# Sequence changes in a minibinder against holo-[acyl-carrier-protein] synthase

The target is holo-[acyl-carrier-protein] synthase.

Target sequence: MLGLGHDVVDVPAFAKQLNEPGTRMRNLFSMREIWQTAQRSQLKHDDEAVHLAARWAGKEAFLKAWCAAISRHAKDGAEVAYPYTLDNFPWVRIEILDDSHGVPRVILSSEVQRKVQQSLGLPLDPVCQSYDISISISHDGPIASAVVMLEI

Starting binder sequence: DELINKLFKLWDKYFDAGGGNSELAIKMIREMIKILEEEEDDELLEQVIEIIEDFIEYAFGDEGEEIEEKIEEAESYKEIIKILREAIQ

Co-folded model of the target and the binder:
């Protein structure tokens, strides 16, 4: 069982939208994500928008990986329920956070974790996640890119 | 905000260690209690509640649900500290 997702973000365009008066784009990110990107931006002396754009690419790549996994699961004859629409997708609950070595990880709220397991016919284990999420993020110049893979 | 920064630094430390360590999670809660005993800011109570709830969810998952509900309903730092002390006994 495998889902793969990829997304590319135009960093200047993202930064412009992020800085527009009345924007709601910061609401796509958790308090932890905002705090961590501010810390990383201060250390690197760069624009916070770059770090947020990279995380946005990660969230989009995760959605694509999940949708791909659901589609594959359905083709195997499983009953499928898409738990969210794009309008109600819980972006804040899919966190992209870096460790001290700059390695990104995808952190899901308990509710989203259960939705992933249910949508893919995986065991509902309250202690241990029954699948792995891999993420890689790069940015170079005006482009941020993320790849997410779901695997058993 | 010094209080908020101190709390997020503890969370970040737990996250950097990889999580899943109940002894470390309890240690982080003890450190949170010390911070809350020394620094109170009524204007930040709601943010403090959110940070602590997020930590409990991350560290304990479904097992922390009762603790999260108590923290959400807290109306003072004294209540939060009491809940946290009981949780780590």
């Amino acid at each position: 069982m495998l889902g793969l997702g990829h997304d590319v973000v135009d960093v200047p365009a993202f930064a412009k939208q992020l800085n527009e008066p009345g924007t709601r784009m910061r609401n796509l990110f958790s308090m932890r994500e905002i705090w961590q990107t501010a810390q990383r931006s201060q250390l690197k002396h760069d624009d916070e928008a770059v770090h947020l754009a990279a995380r946005w690419a990660g969230k989009e790549a995760f959605l694509k990986a999940w949708c791909a996994a659901i589609s594959r699961h359905a083709k195997d004859g499983a009953e499928v329920a898409y738990p969210y629409t794009l309008d109600n997708f819980p972006w804040v609950r899919i966190e992209i956070l870096d460790d001290s070595h700059g390695v990104p990880r995808v952190i899901l709220s308990s509710e989203v974790q259960r939705k992933v397991q249910q949508s893919l016919g995986l065991p509902l284990d309250p202690v241990c996640q029954s699948y792995d999420i891999s993420i890689s993020i790069s940015h170079d110049g005006p482009i941020a890119s993320a790849v997410v893979m779901l695997e058993i | 905000d010094e209080l908020i920064n101190k709390l997020f630094k503890l969370w970040d430390k737990y996250f950097d260690a990889g999580g899943g360590n109940s002894e470390l999670a309890i240690k982080m809660i003890r450190e949170m209690i010390k911070i809350l005993e020394e620094e109170e800011d009524d204007e930040l109570l709601e943010q403090v509640i959110e940070i602590i709830e997020d930590f409990i969810e991350y560290a304990f998952g479904d097992e922390g649900e009762e603790i999260e509900e108590k923290i959400e309903e807290a109306e003072s730092y004294k209540e939060i500290i009491k809940i946290l002390r009981e949780a780590i006994q």

All structures and effects on binding described here are computed, not measured.

## E50F and E57Y

The candidate carrying E50F and E57Y is a far poorer predicted binder than the starting design, which remains the parent sequence. In the parent's helix 3, Glu50 rests against target Met31, while Glu57 contacts target Ser109 and hydrogen-bonds to the backbone of target Ser110. The candidate cannot be placed reliably on the target. Aromatic rings may fit poorly where these flexible acids sit, but the two effects cannot be separated.

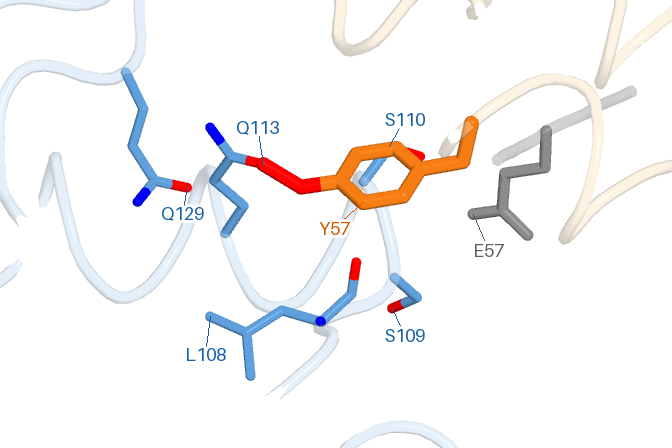
The E57Y change, with the old side chain in gray, the new one in orange and target residues, including Leu108, Ser109 and Ser110, in blue. Dashes in these pictures mark polar contacts in a single prediction; the discussion ignores those that don't recur across predictions.

## D54R

D54R is predicted to impair binding and is not kept. Binder Asp54, in helix 3, only grazes target Arg32, and the arginine variant has no dependable binding geometry. Reversing a negative charge beside a target arginine may introduce repulsion in this sequence context.

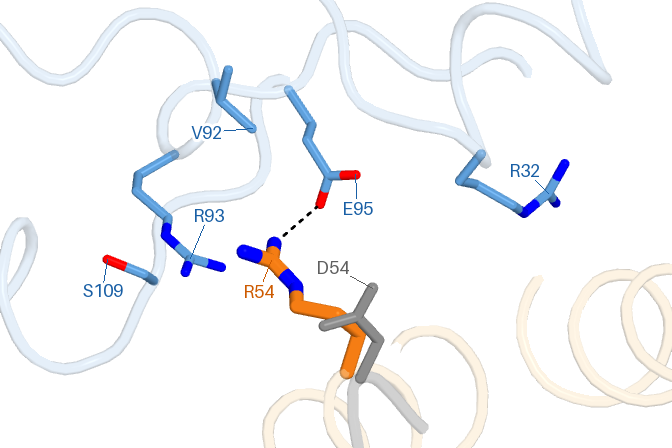
The D54R change, with target residues including Arg32, Arg93 and Glu95.

## Y58F

Y58F is predicted to improve binding, and this candidate becomes the parent sequence. In binder helix 3, Tyr58 hydrogen-bonds to target Arg105 and lies against target Ile107. Phe58 gives up the hydrogen bond, keeps the Ile107 contact and also meets target Arg32.

Elsewhere, binder Phe55 gains contact with target Arg32 and binder Asp62 forms a hydrogen bond to target Ser110, while binder Asp16 loses its hydrogen bonds and packing with target Ser100. Removing the hydroxyl may let the ring and its neighbors settle more favorably, outweighing the lost polar contacts.

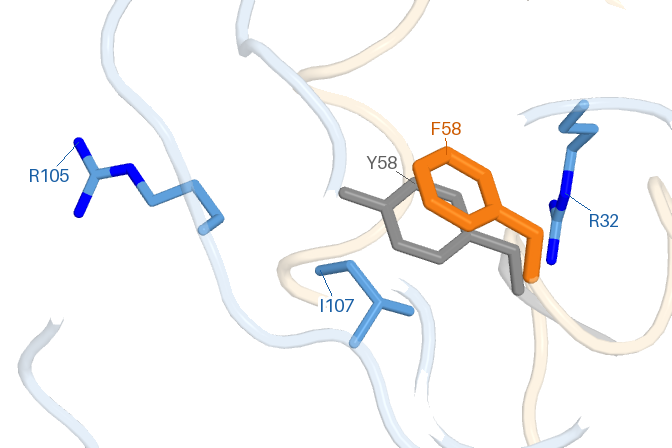
The Y58F change, with target Arg32, Arg105 and Ile107.

## K9R and F58I

Predicted affinity decreases with K9R and F58I, and neither is carried forward. In binder helix 1, Arg9 lies against target Trp35 just as Lys9 does. Binder Ile58, however, only brushes target Arg32 and Glu95, whereas Phe58 sits firmly against target Arg32 and Ile107. Binder Trp11 and Phe55 also lose their packing with target Leu97 and Arg32, respectively, and binder Asp62 loses its hydrogen bond to target Ser110. The pattern suggests that a shorter, branched side chain cannot replace the ring, although K9R may contribute.

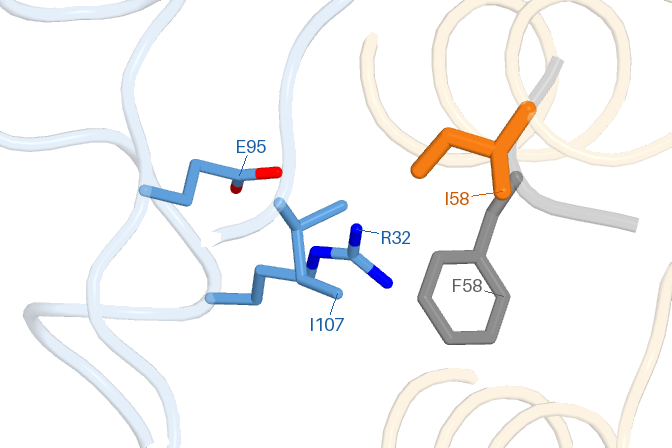
The F58I change, with target Arg32, Glu95 and Ile107.

## D54R in the Phe58 background

Applied to the parent sequence containing Phe58, D54R gives a large predicted loss and is discarded. Here binder Asp54 makes only marginal contact with target Met31, Arg32 and Arg93, and the modelled placement of the variant is unreliable. With so little packing to lose, repulsion from the target arginines is a plausible cause in this background.

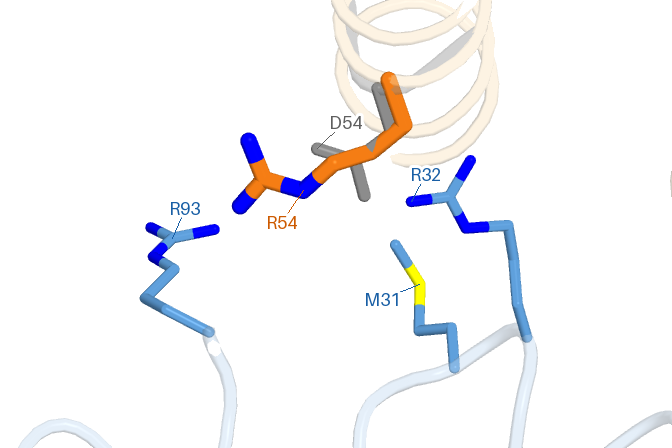
The D54R variant laid onto the parent's pose, with target Met31, Arg32 and Arg93.

## N5V and D62N

Together, N5V and D62N are predicted to impair binding severely, so the parent sequence stands. Binder Asn5, in helix 1, hydrogen-bonds to target Trp35. Binder Asp62, in helix 4, hydrogen-bonds to target Ser110 and forms a salt bridge with target Arg114. No trustworthy complex emerges for the candidate. A valine side chain cannot hydrogen-bond and asparagine lacks the charge for a salt bridge, so either change could be responsible.

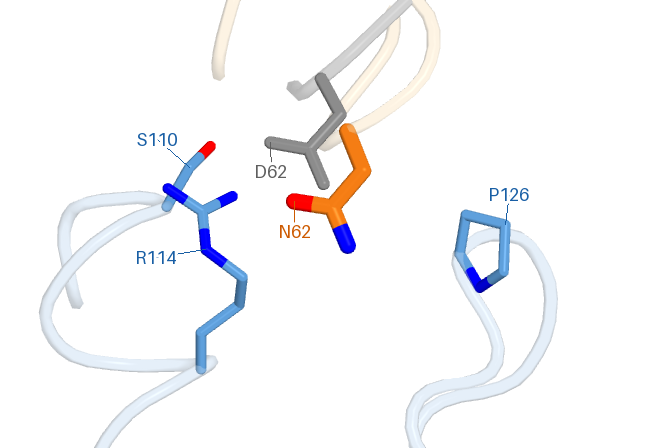
The D62N change, with target Ser110, Arg114 and Pro126.

## K9F and I51L

The candidate with K9F and I51L is a much poorer predicted binder and is set aside. In the parent sequence, Lys9 lies against target Trp35, and Ile51 of helix 3 against target Met31. The new contacts are unknown because the candidate's position is uncertain. Both replacements are hydrophobic, which suggests that nonpolar character alone is not enough at one or both sites.

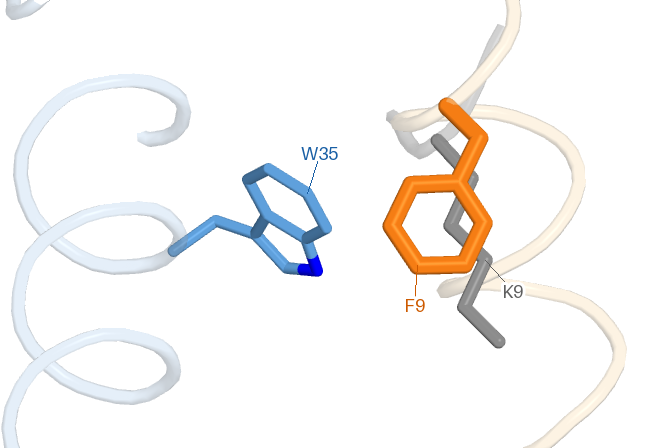
The K9F change, with target Trp35.

## F8W

F8W produces a predicted loss, and phenylalanine is retained. At this position in binder helix 1, either ring contacts target Met31, Arg32 and Trp35. With tryptophan, however, binder Phe15, Ile51 and Phe55 lose their packing against target Asp99, Met31 and Arg32, respectively, although binder Asp16 regains hydrogen bonds to target Ser100. The larger ring may hold neighboring parts of the binder away from the surface.

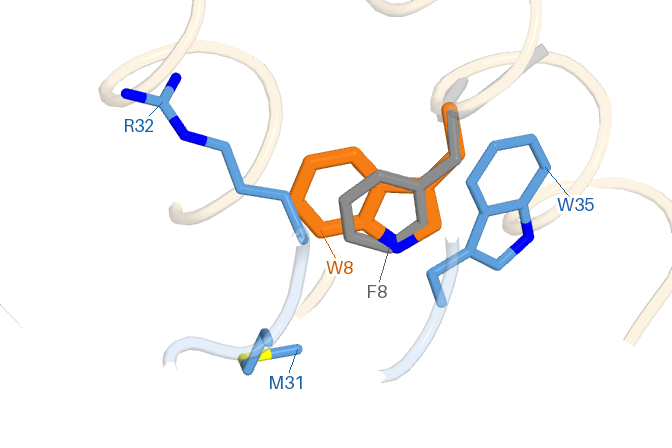
The F8W change, with target Met31, Arg32 and Trp35.

## D12H and D54R

With D12H and D54R, predicted affinity increases, and both enter the parent sequence. In binder helix 1, Asp12 contacts target Trp35 and hydrogen-bonds to target Gln36. His12 instead hydrogen-bonds to the backbone of target Asp98 and Asp99 and rests against target Asp99 and Ser100. Histidine probably suits this acidic stretch because it can donate hydrogen bonds and carries no negative charge.

Binder Arg54 makes a backbone hydrogen bond to target Arg32, which Asp54 only grazes, but its charge lies close to that of target Arg93. Because D54R alone gives a large predicted loss on the same parent, His12 appears to make the difference. Whether Arg54 helps or is merely tolerated alongside it remains unresolved.

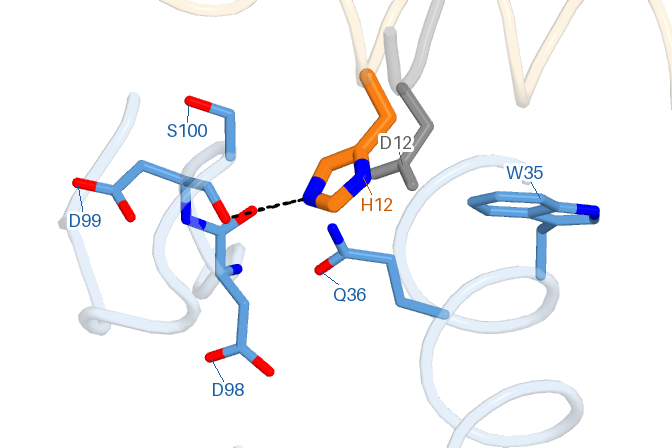
The D12H change, with target Trp35, Gln36, Asp98, Asp99 and Ser100.

## I4K and I83A

A large predicted loss follows from I4K and I83A, and both are dropped. Neither binder Ile4, in helix 1, nor Ile83, in helix 5, contacts the target consistently, and the candidate has no well-defined bound position. Contacts do not explain the result, though replacing large hydrophobic residues may weaken the binder's own fold.

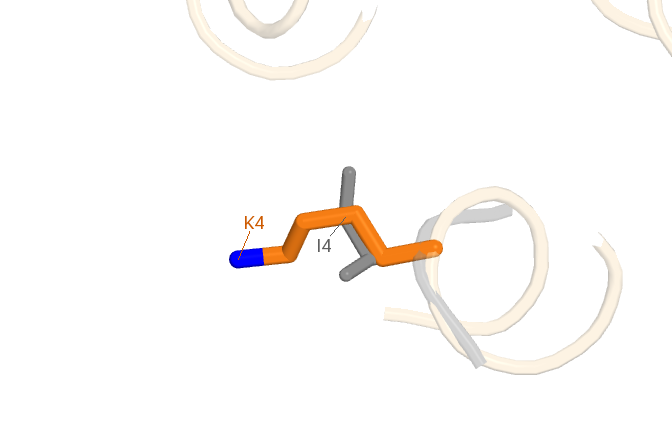
The I4K change, with the variant laid onto the parent's pose and no target residue close enough to be drawn.

## D41S and E57D

The candidate combining D41S and E57D is a better predicted binder and becomes the parent sequence. Binder position 41 lies in a loop and has no stable target contact as either residue. Binder Glu57 only skims target Ser109 and Ser110 in the preceding parent, whereas Asp57 sits against both and hydrogen-bonds to the backbone and side chain of Ser110.

Binder Arg54 now lies against target Arg93 but loses its backbone hydrogen bond to target Arg32. Binder Asp62 gains packing with target Arg114, and binder Phe15 loses it with target Leu97. The shorter acid plausibly fits the serines better, although a contribution from D41S cannot be excluded.

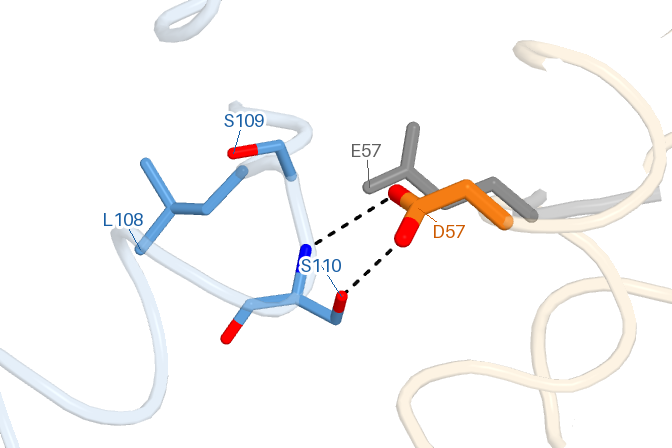
The E57D change, with target Leu108, Ser109 and Ser110.

## E39S and E68I

Predicted affinity decreases sharply with E39S and E68I, leaving the parent sequence unchanged. Binder Glu39, in a loop, and Glu68, in helix 4, have no persistent target contacts, and the candidate cannot be positioned with confidence. The interface offers no direct explanation.

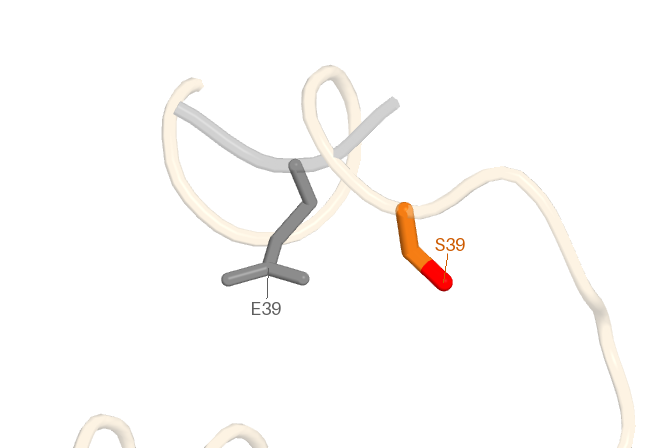
The E39S change, with no target residue near enough to be shown.

## E39S and L44A

Pairing E39S with L44A is predicted to impair binding greatly, and the pair is not retained. Neither binder loop position engages the target steadily, before or after the changes. Elsewhere, binder Trp11 and Arg54 lose their packing with target Gln36 and Arg93, respectively, and binder His12 loses its hydrogen bond to the backbone of target Asp99. In exchange, binder Phe15 regains contact with target Leu97, and binder Asp16 hydrogen-bonds to target Ser100. An altered loop may shift the binding helices, but neither change is tested alone.

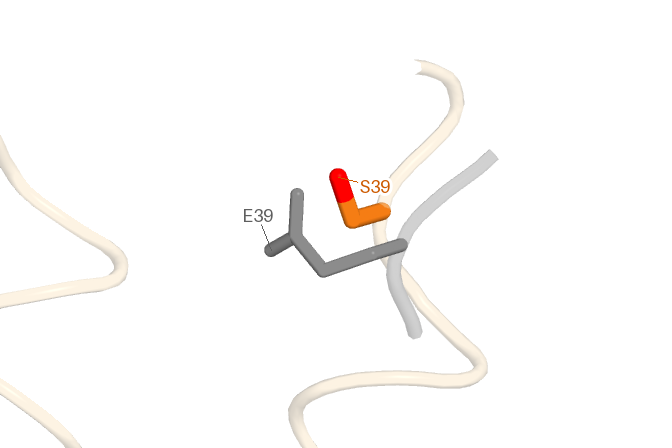
The E39S change in this candidate, with no target residue within drawing range.

## N5L and E63I

N5L with E63I yields a far poorer predicted binder, which is discarded. In the parent sequence, Asn5 hydrogen-bonds to target Trp35, and Glu63 of helix 4 lightly touches target Pro126 and Val127. The candidate's modelled complex is too uncertain to interpret. Like valine, leucine removes the polar side chain at binder position 5, which suggests that its hydrogen bond matters, although both replacements come with a second change.

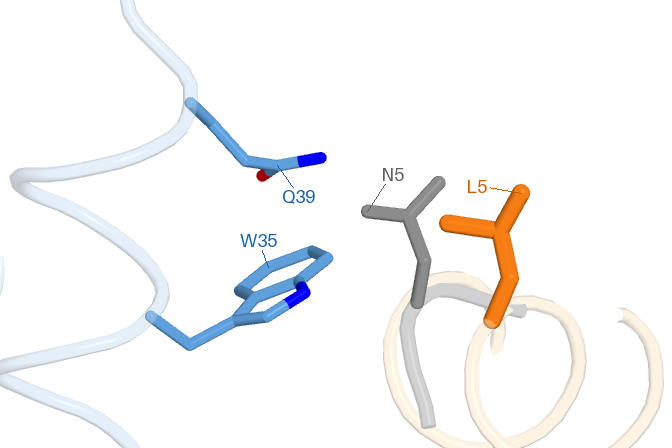
The N5L change, with target Trp35 and Gln39.

## I49K and I52L

I49K and I52L bring a large predicted loss and are not adopted. Both positions lie in binder helix 3, without consistent target contact in either sequence. Binder Trp11 loses contact with target Gln36 and binder His12 loses its hydrogen bond to the backbone of target Asp99, while binder Asp16 gains one to the backbone of target Ser100. These shifts resemble those seen with E39S and L44A and may reflect disturbed packing within the binder.

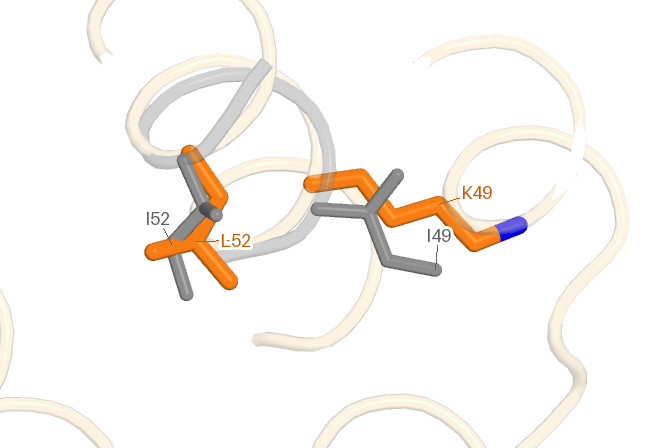
The I49K and I52L changes, with no target residue close enough to appear.

## I4K and D62P

Predicted affinity decreases steeply with I4K and D62P, and the parent sequence is kept. Binder Ile4 has no lasting target contact, but binder Asp62 hydrogen-bonds to target Ser110 and lies against target Arg114 in a salt bridge. The candidate has no reliable bound arrangement. Proline removes the charge and may distort helix 4, while Lys4 may separately unsettle the fold.

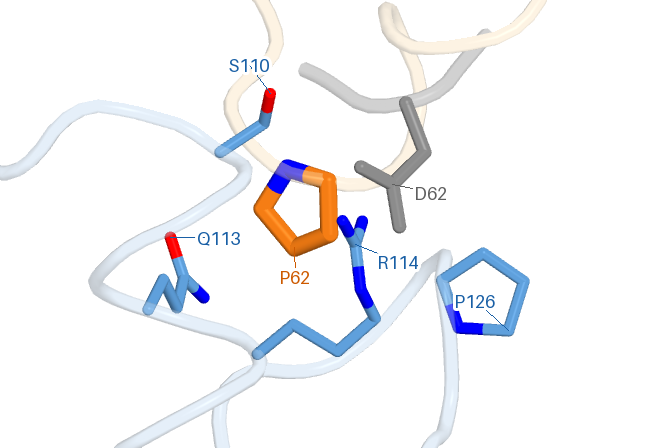
The D62P change, with target Ser110, Gln113, Arg114 and Pro126.

## The design with D12H, D41S, D54R, E57D and Y58F

The best design overall carries D12H, D41S, D54R, E57D and Y58F. It is a far better predicted binder than the starting design, and its interface is modelled with confidence.

Final binder sequence: DELINKLFKLWHKYFDAGGGNSELAIKMIREMIKILEEEESDELLEQVIEIIERFIDFAFGDEGEEIEEKIEEAESYKEIIKILREAIQ

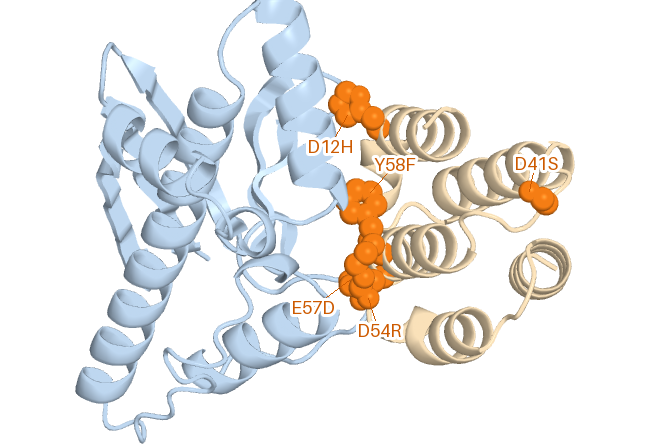
The whole final complex, with the target in pale blue, the binder in pale orange and the side chains that differ from the start as orange spheres.

## What the predictions favor

The predictions favor a hydrophobic face on binder helices 1 and 3. Binder Phe8, Lys9, Trp11, Gln47 and Ile51 cover the target helix bearing Met31, Arg32 and Trp35, while binder Phe15 and Phe58 meet target Ile107. Phenylalanine is preferred to tryptophan at position 8, and to tyrosine and probably isoleucine at position 58.

Around this face, the favored binder residues are polar: asparagine at position 5 for target Trp35, histidine at 12 for the backbone of target Asp98 and Asp99, a short acid at 57 for target Ser110, and an acid at 62 for target Arg114. These preferences are less certain because they rest on paired changes.

The predictions argue against placing binder Arg54 near the target's arginines without His12, and against removing the polar group at position 5 or the charge at 62. They also disfavor the pairs that put aromatic rings at binder positions 9, 50 and 57. Positions away from the interface need care too: candidates that alter binder Ile4, Glu39, Leu44, Ile49, Ile52, Glu68 or Ile83 all show large predicted losses, possibly because some of these residues hold the binding helices in place.